Scientist: The target is a DUF1653 domain-containing protein.

Target sequence: MKVKPGQYRHSKGRVYQVVGVARHSETLEELVVYKDEKNLWVRPKRMFEEKVVVGGKKVPRFKFLGGEPG

Starting binder: GPFSGPLARFRIGKLIIIVVRAAVYEEGGEDRPVLAVIAITPDGELWPVLFVPRKDVKDFSEAYVRRVVARHYARIRRRLRRRFGEEALKPQ

Folding the sequences together gives this model.
Amino acid sequence: MKVKPGQYRHSKGRVYQVVGVARHSETLEELVVYKDEKNLWVRPKRMFEEKVVVGGKKVPRFKFLGGEPG
Amino acid sequence: GPFSGPLARFRIGKLIIIVVRAAVYEEGGEDRPVLAVIAITPDGELWPVLFVPRKDVKDFSEAYVRRVVARHYARIRRRLRRRFGEEALKPQ
Repeated sequence: MKVKPGQYRHSKGRVYQVVGVARHSETLEELVVYKDEKNLWVRPKRMFEEKVVVGGKKVPRFKFLGGEPG
Repeated sequence: GPFSGPLARFRIGKLIIIVVRAAVYEEGGEDRPVLAVIAITPDGELWPVLFVPRKDVKDFSEAYVRRVVARHYARIRRRLRRRFGEEALKPQ
């Protein structure tokens, strides 16, 4: 349930650093804020936590790899 | 690096406001390039306040970012006041 800051692997293979869970000031929607080397990304927490189908198998869209490297 | 710091950082009352190069991913399938205006509370919570549409370009001058902030400043303050109350916006 809780999205921890740290490294996550997206189902397509790329690794992202999750900064944290934010809350939109206007809607109160929970959003996960994460980044790669070029961009910061924001998406609904629900979408971040979903499982997706890859090669016929349900896998986490973002799999936790560990806490922040440094 | 992948996130070398905000494009702008300033204070409104007890809140730290940052402006960052971002993209918002929404249900329905497409991401939108934005400048994200995010408030940070004293206890470190992140509160996106405004997503300003941007062109997908590599660099933004400091002057341009200041103009975007100035253009939206009243809206930013209004949203912060509504969410955090007048006390949060008082000069510290």

All structures and effects of sequence changes here are computed predictions, not measurements.

Does swapping the binder's P to Y at position 2, A to W at 23 and E to W at 27 improve binding?

Colleague: No, predicted binding is far worse. Binder P2 touches target E37, binder A23 pairs its backbone with target L40 and V42, and binder E27 forms a salt bridge with target R46. With three bulky replacements, no reliable pose emerges, and the blame can't be divided.

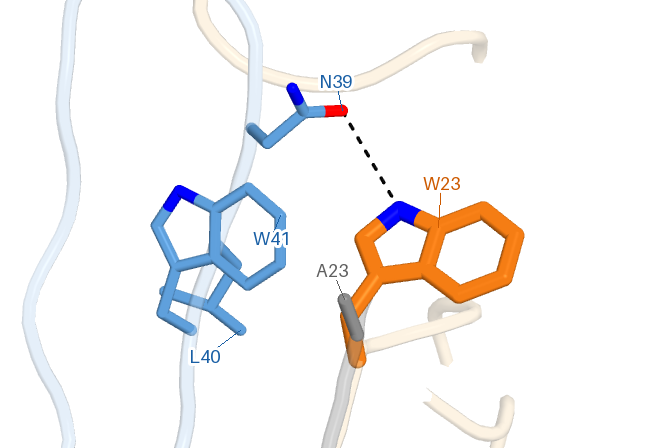
A to W at position 23 near target N39, L40 and W41, with the old side chain gray, the new one orange and target residues blue. Each close-up shows one of several predicted models, with close polar atoms joined by dashes; the text follows the consensus of the predictions, so the two can differ.

Scientist: Imagine the starting binder with Y to P at position 25 and V to P at 49. How would affinity compare?

Colleague: Predicted affinity is much lower. Binder Y25 hydrogen-bonds to target V42, backbone to backbone, and rests against target R43 and M47; binder V49 only grazes the target. The variant has no clear placement. Proline lacks an amide hydrogen, so either swap could disrupt its strand.

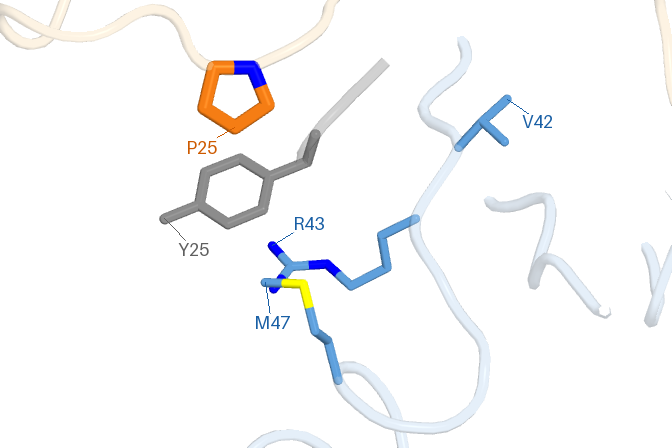
Y to P at position 25, overlaid on the earlier pose, with target V42, R43 and M47.

Scientist: With L to F at position 46 and R to M at 54, is binding tightened or loosened?

Colleague: Greatly loosened, by prediction. Binder L46 sits against target A22 and pairs with target R23's backbone, while binder R54 just brushes target N39. A ring at 46 may crowd that contact, but the new pose is uncertain and neither swap is isolated.

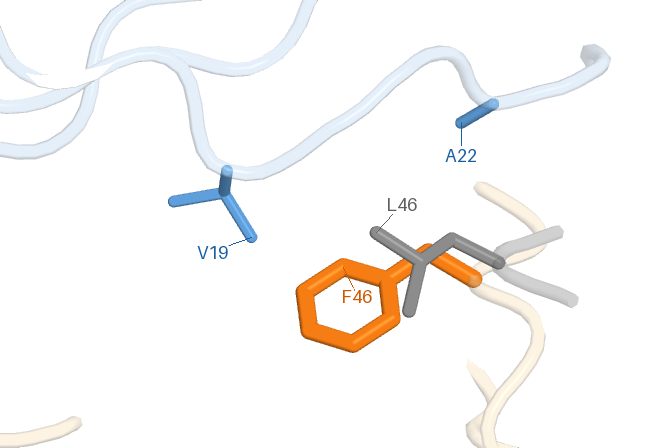
L to F at position 46, with target V19 and A22.

Scientist: Does A to I at position 22 help binding?

Colleague: No, modelled binding falls sharply. Binder A22, on strand 2, lies against target L40. Isoleucine leaves no dependable pose, perhaps because its branched side chain needs more room than the paired strands allow.

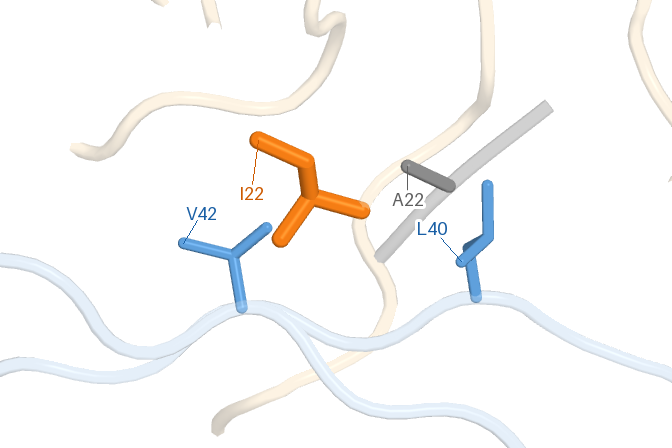
A to I at position 22, with target L40 and V42.

Scientist: Suppose the only swaps are V to A at position 20 and K to R at 90. How does affinity compare?

Colleague: It's predicted to be higher, so this becomes the running best. Binder V20 scarcely reaches target L40, whereas A20 nestles against it, and binder L46 gains target V33. Binder loop position 90 has no stable contact either way. The smaller residue may permit a closer approach, though this round doesn't separate the swaps.

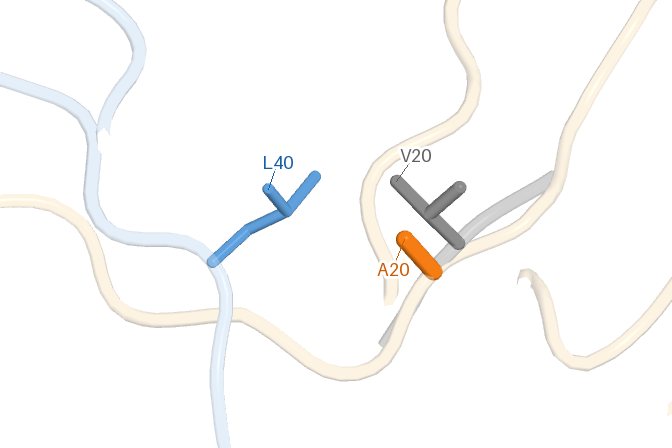
V to A at position 20, with target L40.

Scientist: Does W to R at position 47 tighten or loosen binding?

Colleague: It loosens considerably in the prediction. Binder W47, on strand 4, covers target R23, S25 and L28. Arginine holds no lasting contact, and the binder sits differently. Losing the broad aromatic surface is a likely cause.

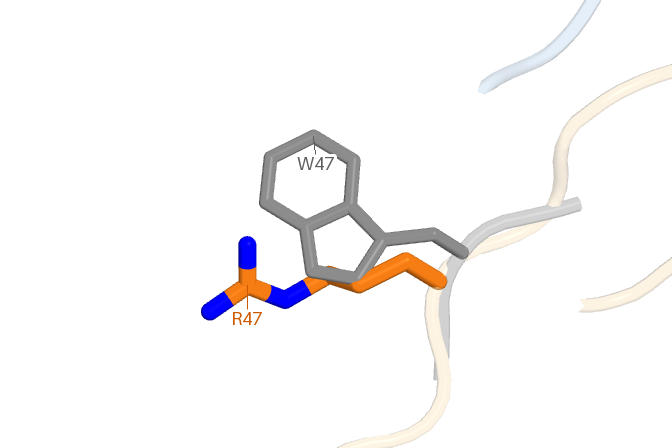
W to R at position 47, with the old binder overlaid on the new pose.

Scientist: Does W to Q at position 47 improve on the running best?

Colleague: No, expected binding is far weaker. Without the ring against target R23, S25 and L28, no convincing pose appears. Glutamine is neutral, so arginine's charge alone can't explain both results.

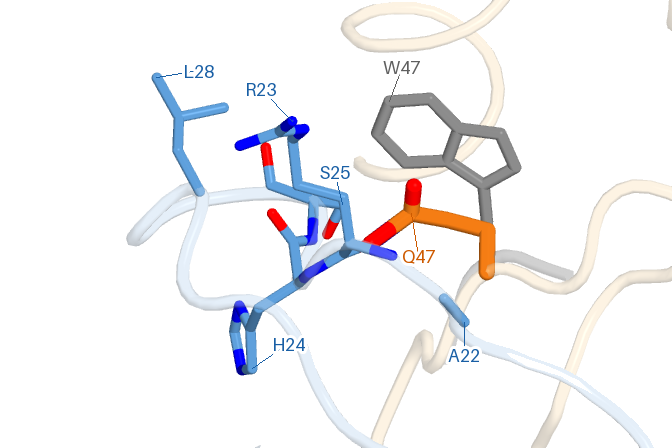
W to Q at position 47, with target R23, S25 and L28.

Scientist: Imagine the running best with R to F at position 21 and E to S at 27. What happens to affinity?

Colleague: Computed affinity is much lower. Binder R21 hydrogen-bonds to target N39 and pairs with target L40's backbone; binder E27 touches target M47. Phenylalanine lacks arginine's polar groups and serine is short, so either could matter, but the variant's pose is unresolved.

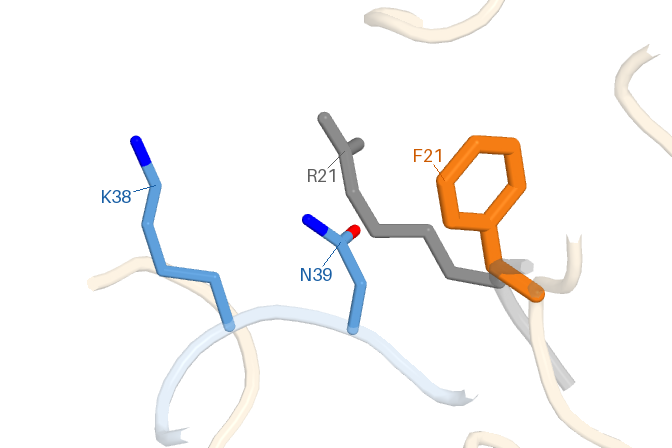
R to F at position 21, with target K38 and N39.

Scientist: With E to V at position 27, is binding tighter or looser?

Colleague: Much looser, as modelled. Valine keeps this binder loop against target M47 and removes a negative charge near target E50. That sounds favorable, so these contacts don't explain the loss.

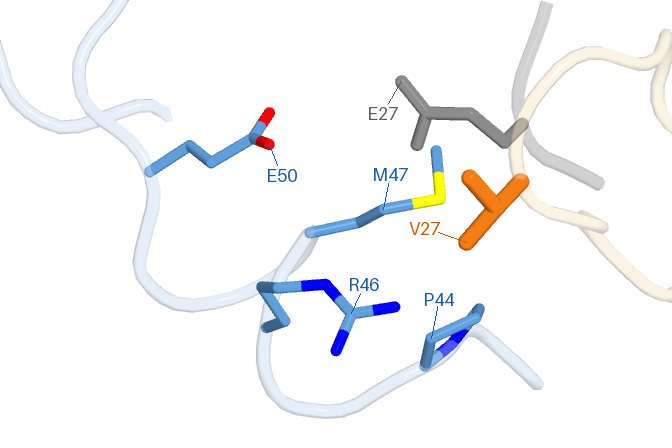
E to V at position 27, with target P44, R46, M47 and E50.

Scientist: Does L to K at position 46 strengthen binding?

Colleague: No, predicted binding drops steeply. In the running best, binder L46 occupies a nonpolar patch of target V19, A22 and V33. Lysine gives no trustworthy pose, plausibly because its shape and charge suit that patch poorly.

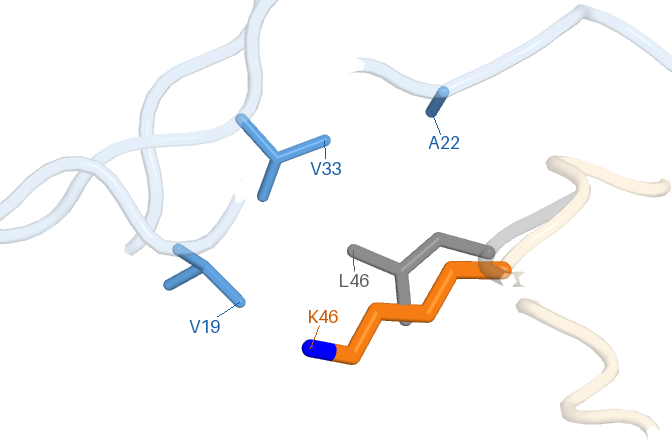
L to K at position 46, overlaid on the earlier pose, with target V19, A22 and V33.

Scientist: Picture E to D at position 27 with R to A at 79. How would affinity compare?

Colleague: It's expected to be far lower. Binder D27 forms a salt bridge with target R46 but gives up target M47. Binder A79, in the helix, still touches target E26 but loses arginine's salt bridge, and binder R83 leaves target L28. Either swap could be responsible.

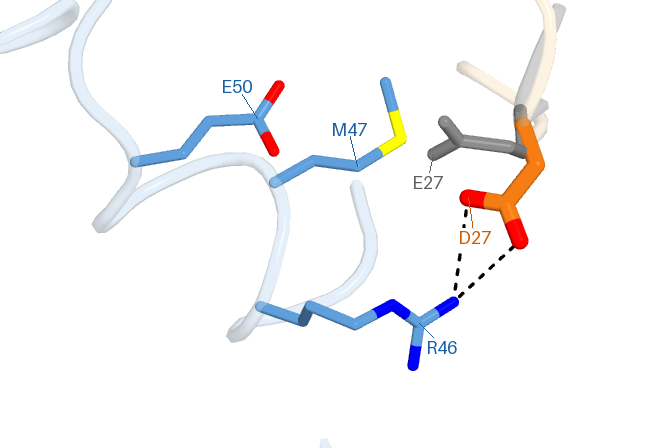
E to D at position 27, with target R46, M47 and E50.

Scientist: Does E to A at position 27 tighten or loosen things?

Colleague: Modelled binding loosens greatly. Alanine hardly reaches target M47. Since valine keeps that contact and also suffers, glutamate's charge may matter, perhaps through target R46, its partner in the starting design.

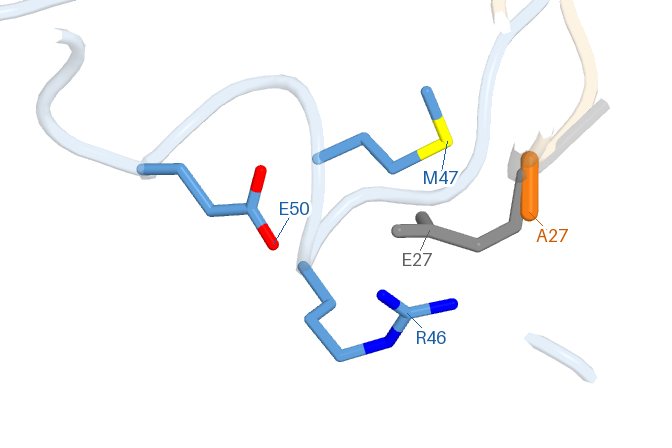
E to A at position 27, with target R46, M47 and E50.

Scientist: Do A to Y at position 22 and R to V at 83 improve binding?

Colleague: No, computed binding is far worse. Binder position 22 trades target L40 for L31 and V42, while position 83 loses target S25 and L28. The pose shifts, breaking the backbone bonds from binder A23 to target L40 and binder Y25 to target V42. Tyrosine's bulk may push the strand out of register, though both swaps could contribute.

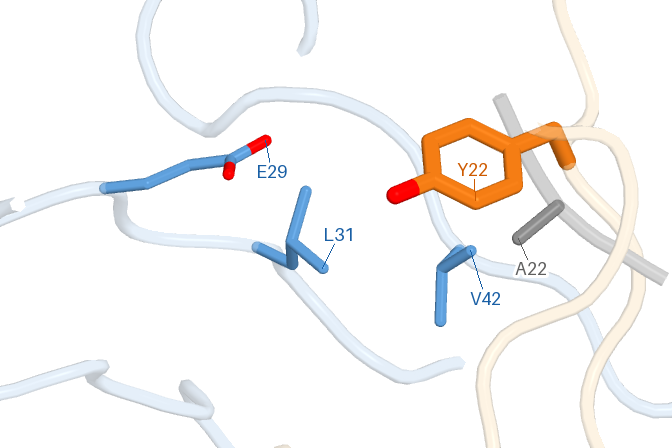
A to Y at position 22, with the old binder overlaid on the new pose beside target E29, L31 and V42.

Scientist: Imagine only L to I at position 46. Where does affinity land?

Colleague: Far below the running best, by prediction. Leucine's fit against target V19, A22 and V33 gives way to an uncertain pose. Isoleucine is just as large and nonpolar, which suggests that the position of the branch matters.

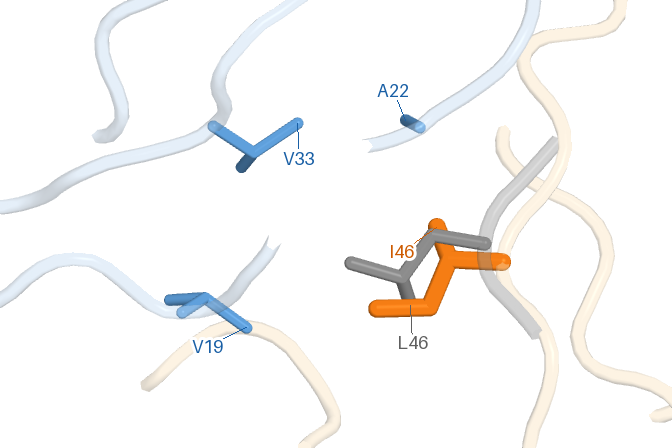
L to I at position 46, overlaid on the earlier pose, with target V19, A22 and V33.

Scientist: With A to I at position 23, is binding tightened or loosened?

Colleague: Tightened, according to the prediction, and the swap joins the running best. Binder I23 keeps the backbone bonds to target L40 and V42 and the contact with target W41, while also reaching target N39. Neighboring strand residues face opposite ways, which may explain why isoleucine suits 23 but not 22.

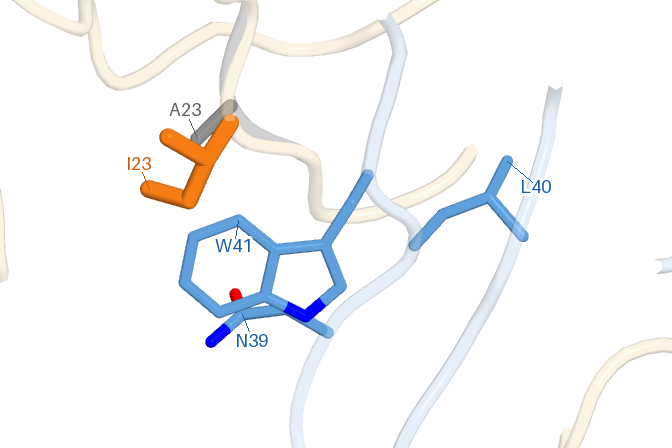
A to I at position 23, with target N39, L40 and W41.

Scientist: Does R to V at position 83 help on its own?

Colleague: No, predicted binding is worse. From the helix, binder R83 hydrogen-bonds to target S25's backbone and leans on target L28. Valine only touches target S25, and its side chain can't donate that bond, which probably explains the decline.

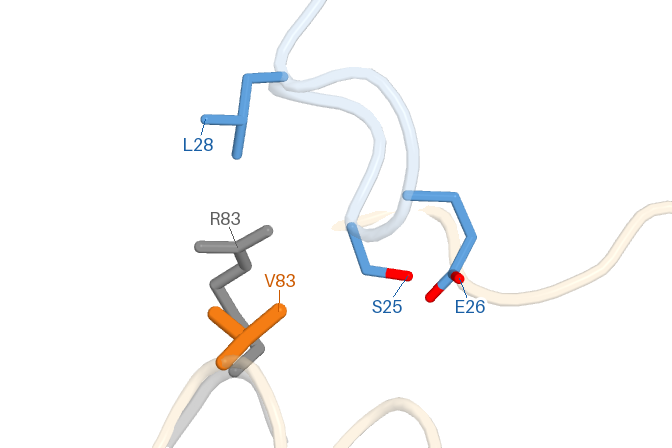
R to V at position 83, with target S25, E26 and L28.

Scientist: Consider D to P at position 31, A to S at 36 and P to V at 48. How does affinity compare?

Colleague: Modelled affinity is higher, and all three carry forward. Binder positions 31 and 36 make no persistent target contact before or after. Binder V48 keeps proline's backbone bond to target S25 and contacts with target H24 and L31, loses target A22, and adds a backbone bond to target R23. Binder V24 and F51 also settle against target V42. Valine's amide hydrogen plausibly extends the strand pairing, but this round doesn't isolate it.

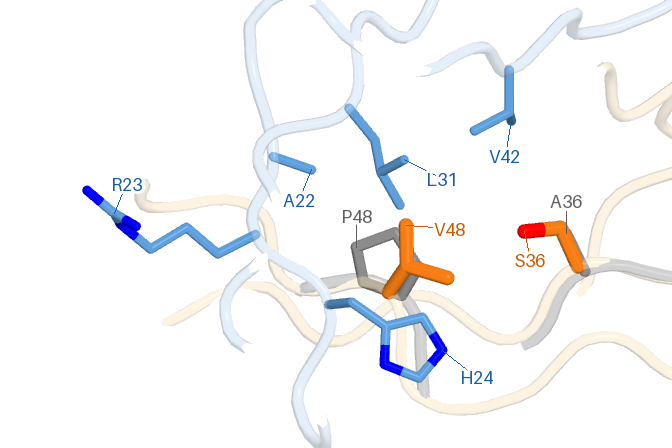
P to V at position 48 and A to S at 36, with target A22, R23, H24, L31 and V42.

Scientist: With A to K at position 22, V to P at 24 and V to P at 48, is binding tighter or looser?

Colleague: Far looser, as computed, with no well-defined pose. The swaps replace binder residues that meet target L40, V42 and R23 through S25, respectively. Prolines could disturb both pairing strands, and lysine could crowd position 22.

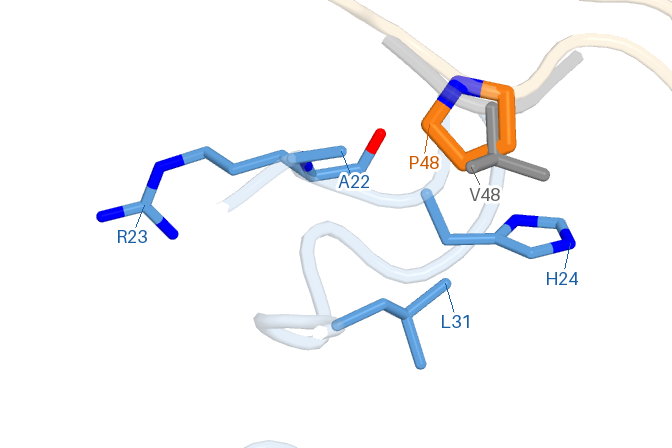
V to P at position 48, overlaid on the earlier pose, with target A22, R23, H24 and L31.

Scientist: Does V to T at position 24 improve binding?

Colleague: No, predicted binding stays about the same, so valine remains. The similarly shaped threonine exchanges packing against target V42 for a hydrogen bond to its backbone, while binder R21 loses its bond to target N39. These changes may cancel.

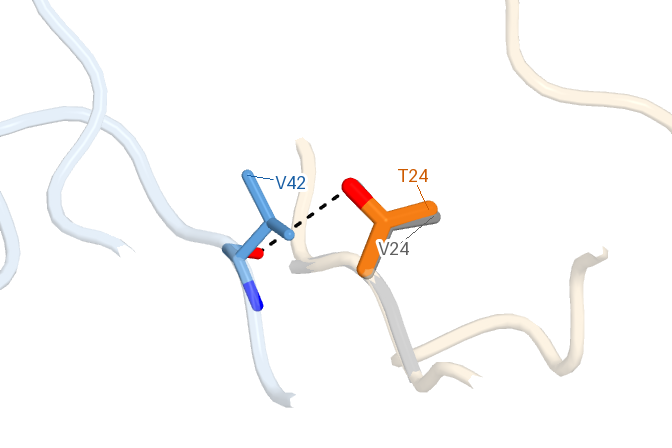
V to T at position 24, with target V42.

Scientist: Which design is best overall?

Colleague: The one combining V to A at position 20, A to I at 23, D to P at 31, A to S at 36, P to V at 48 and K to R at 90. It's predicted to bind far better than the start, with a confidently modelled interface.

Final sequence: GPFSGPLARFRIGKLIIIVARAIVYEEGGEPRPVLSVIAITPDGELWVVLFVPRKDVKDFSEAYVRRVVARHYARIRRRLRRRFGEEALRPQ

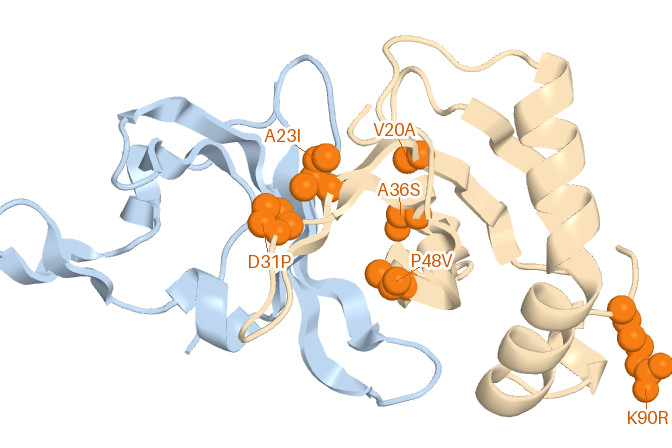
The final complex, with the target pale blue, the binder pale orange and side chains that differ from the start as orange spheres.

Scientist: What does this target want from a binder?

Colleague: The predictions favor two strands with backbones free to pair: binder 21, 23 and 25 with target L40 and V42, and binder 46 and 48 with target R23 and S25. On the binder, they favor small alanines at 22 and probably 20 against target L40, isoleucine at 23 beside target W41, leucine at 46 against target A22, tryptophan at 47 over target R23 and L28, and probably valine at 48.

Around those strands, they favor long charged side chains: binder E27 near target R46 and M47, binder R79 and R82 facing target E26, and binder R83 bonding to target S25. They argue against prolines in the pairing strands, bulk at binder position 22, and replacing binder E27, L46 or W47, even with a swap as mild as leucine to isoleucine.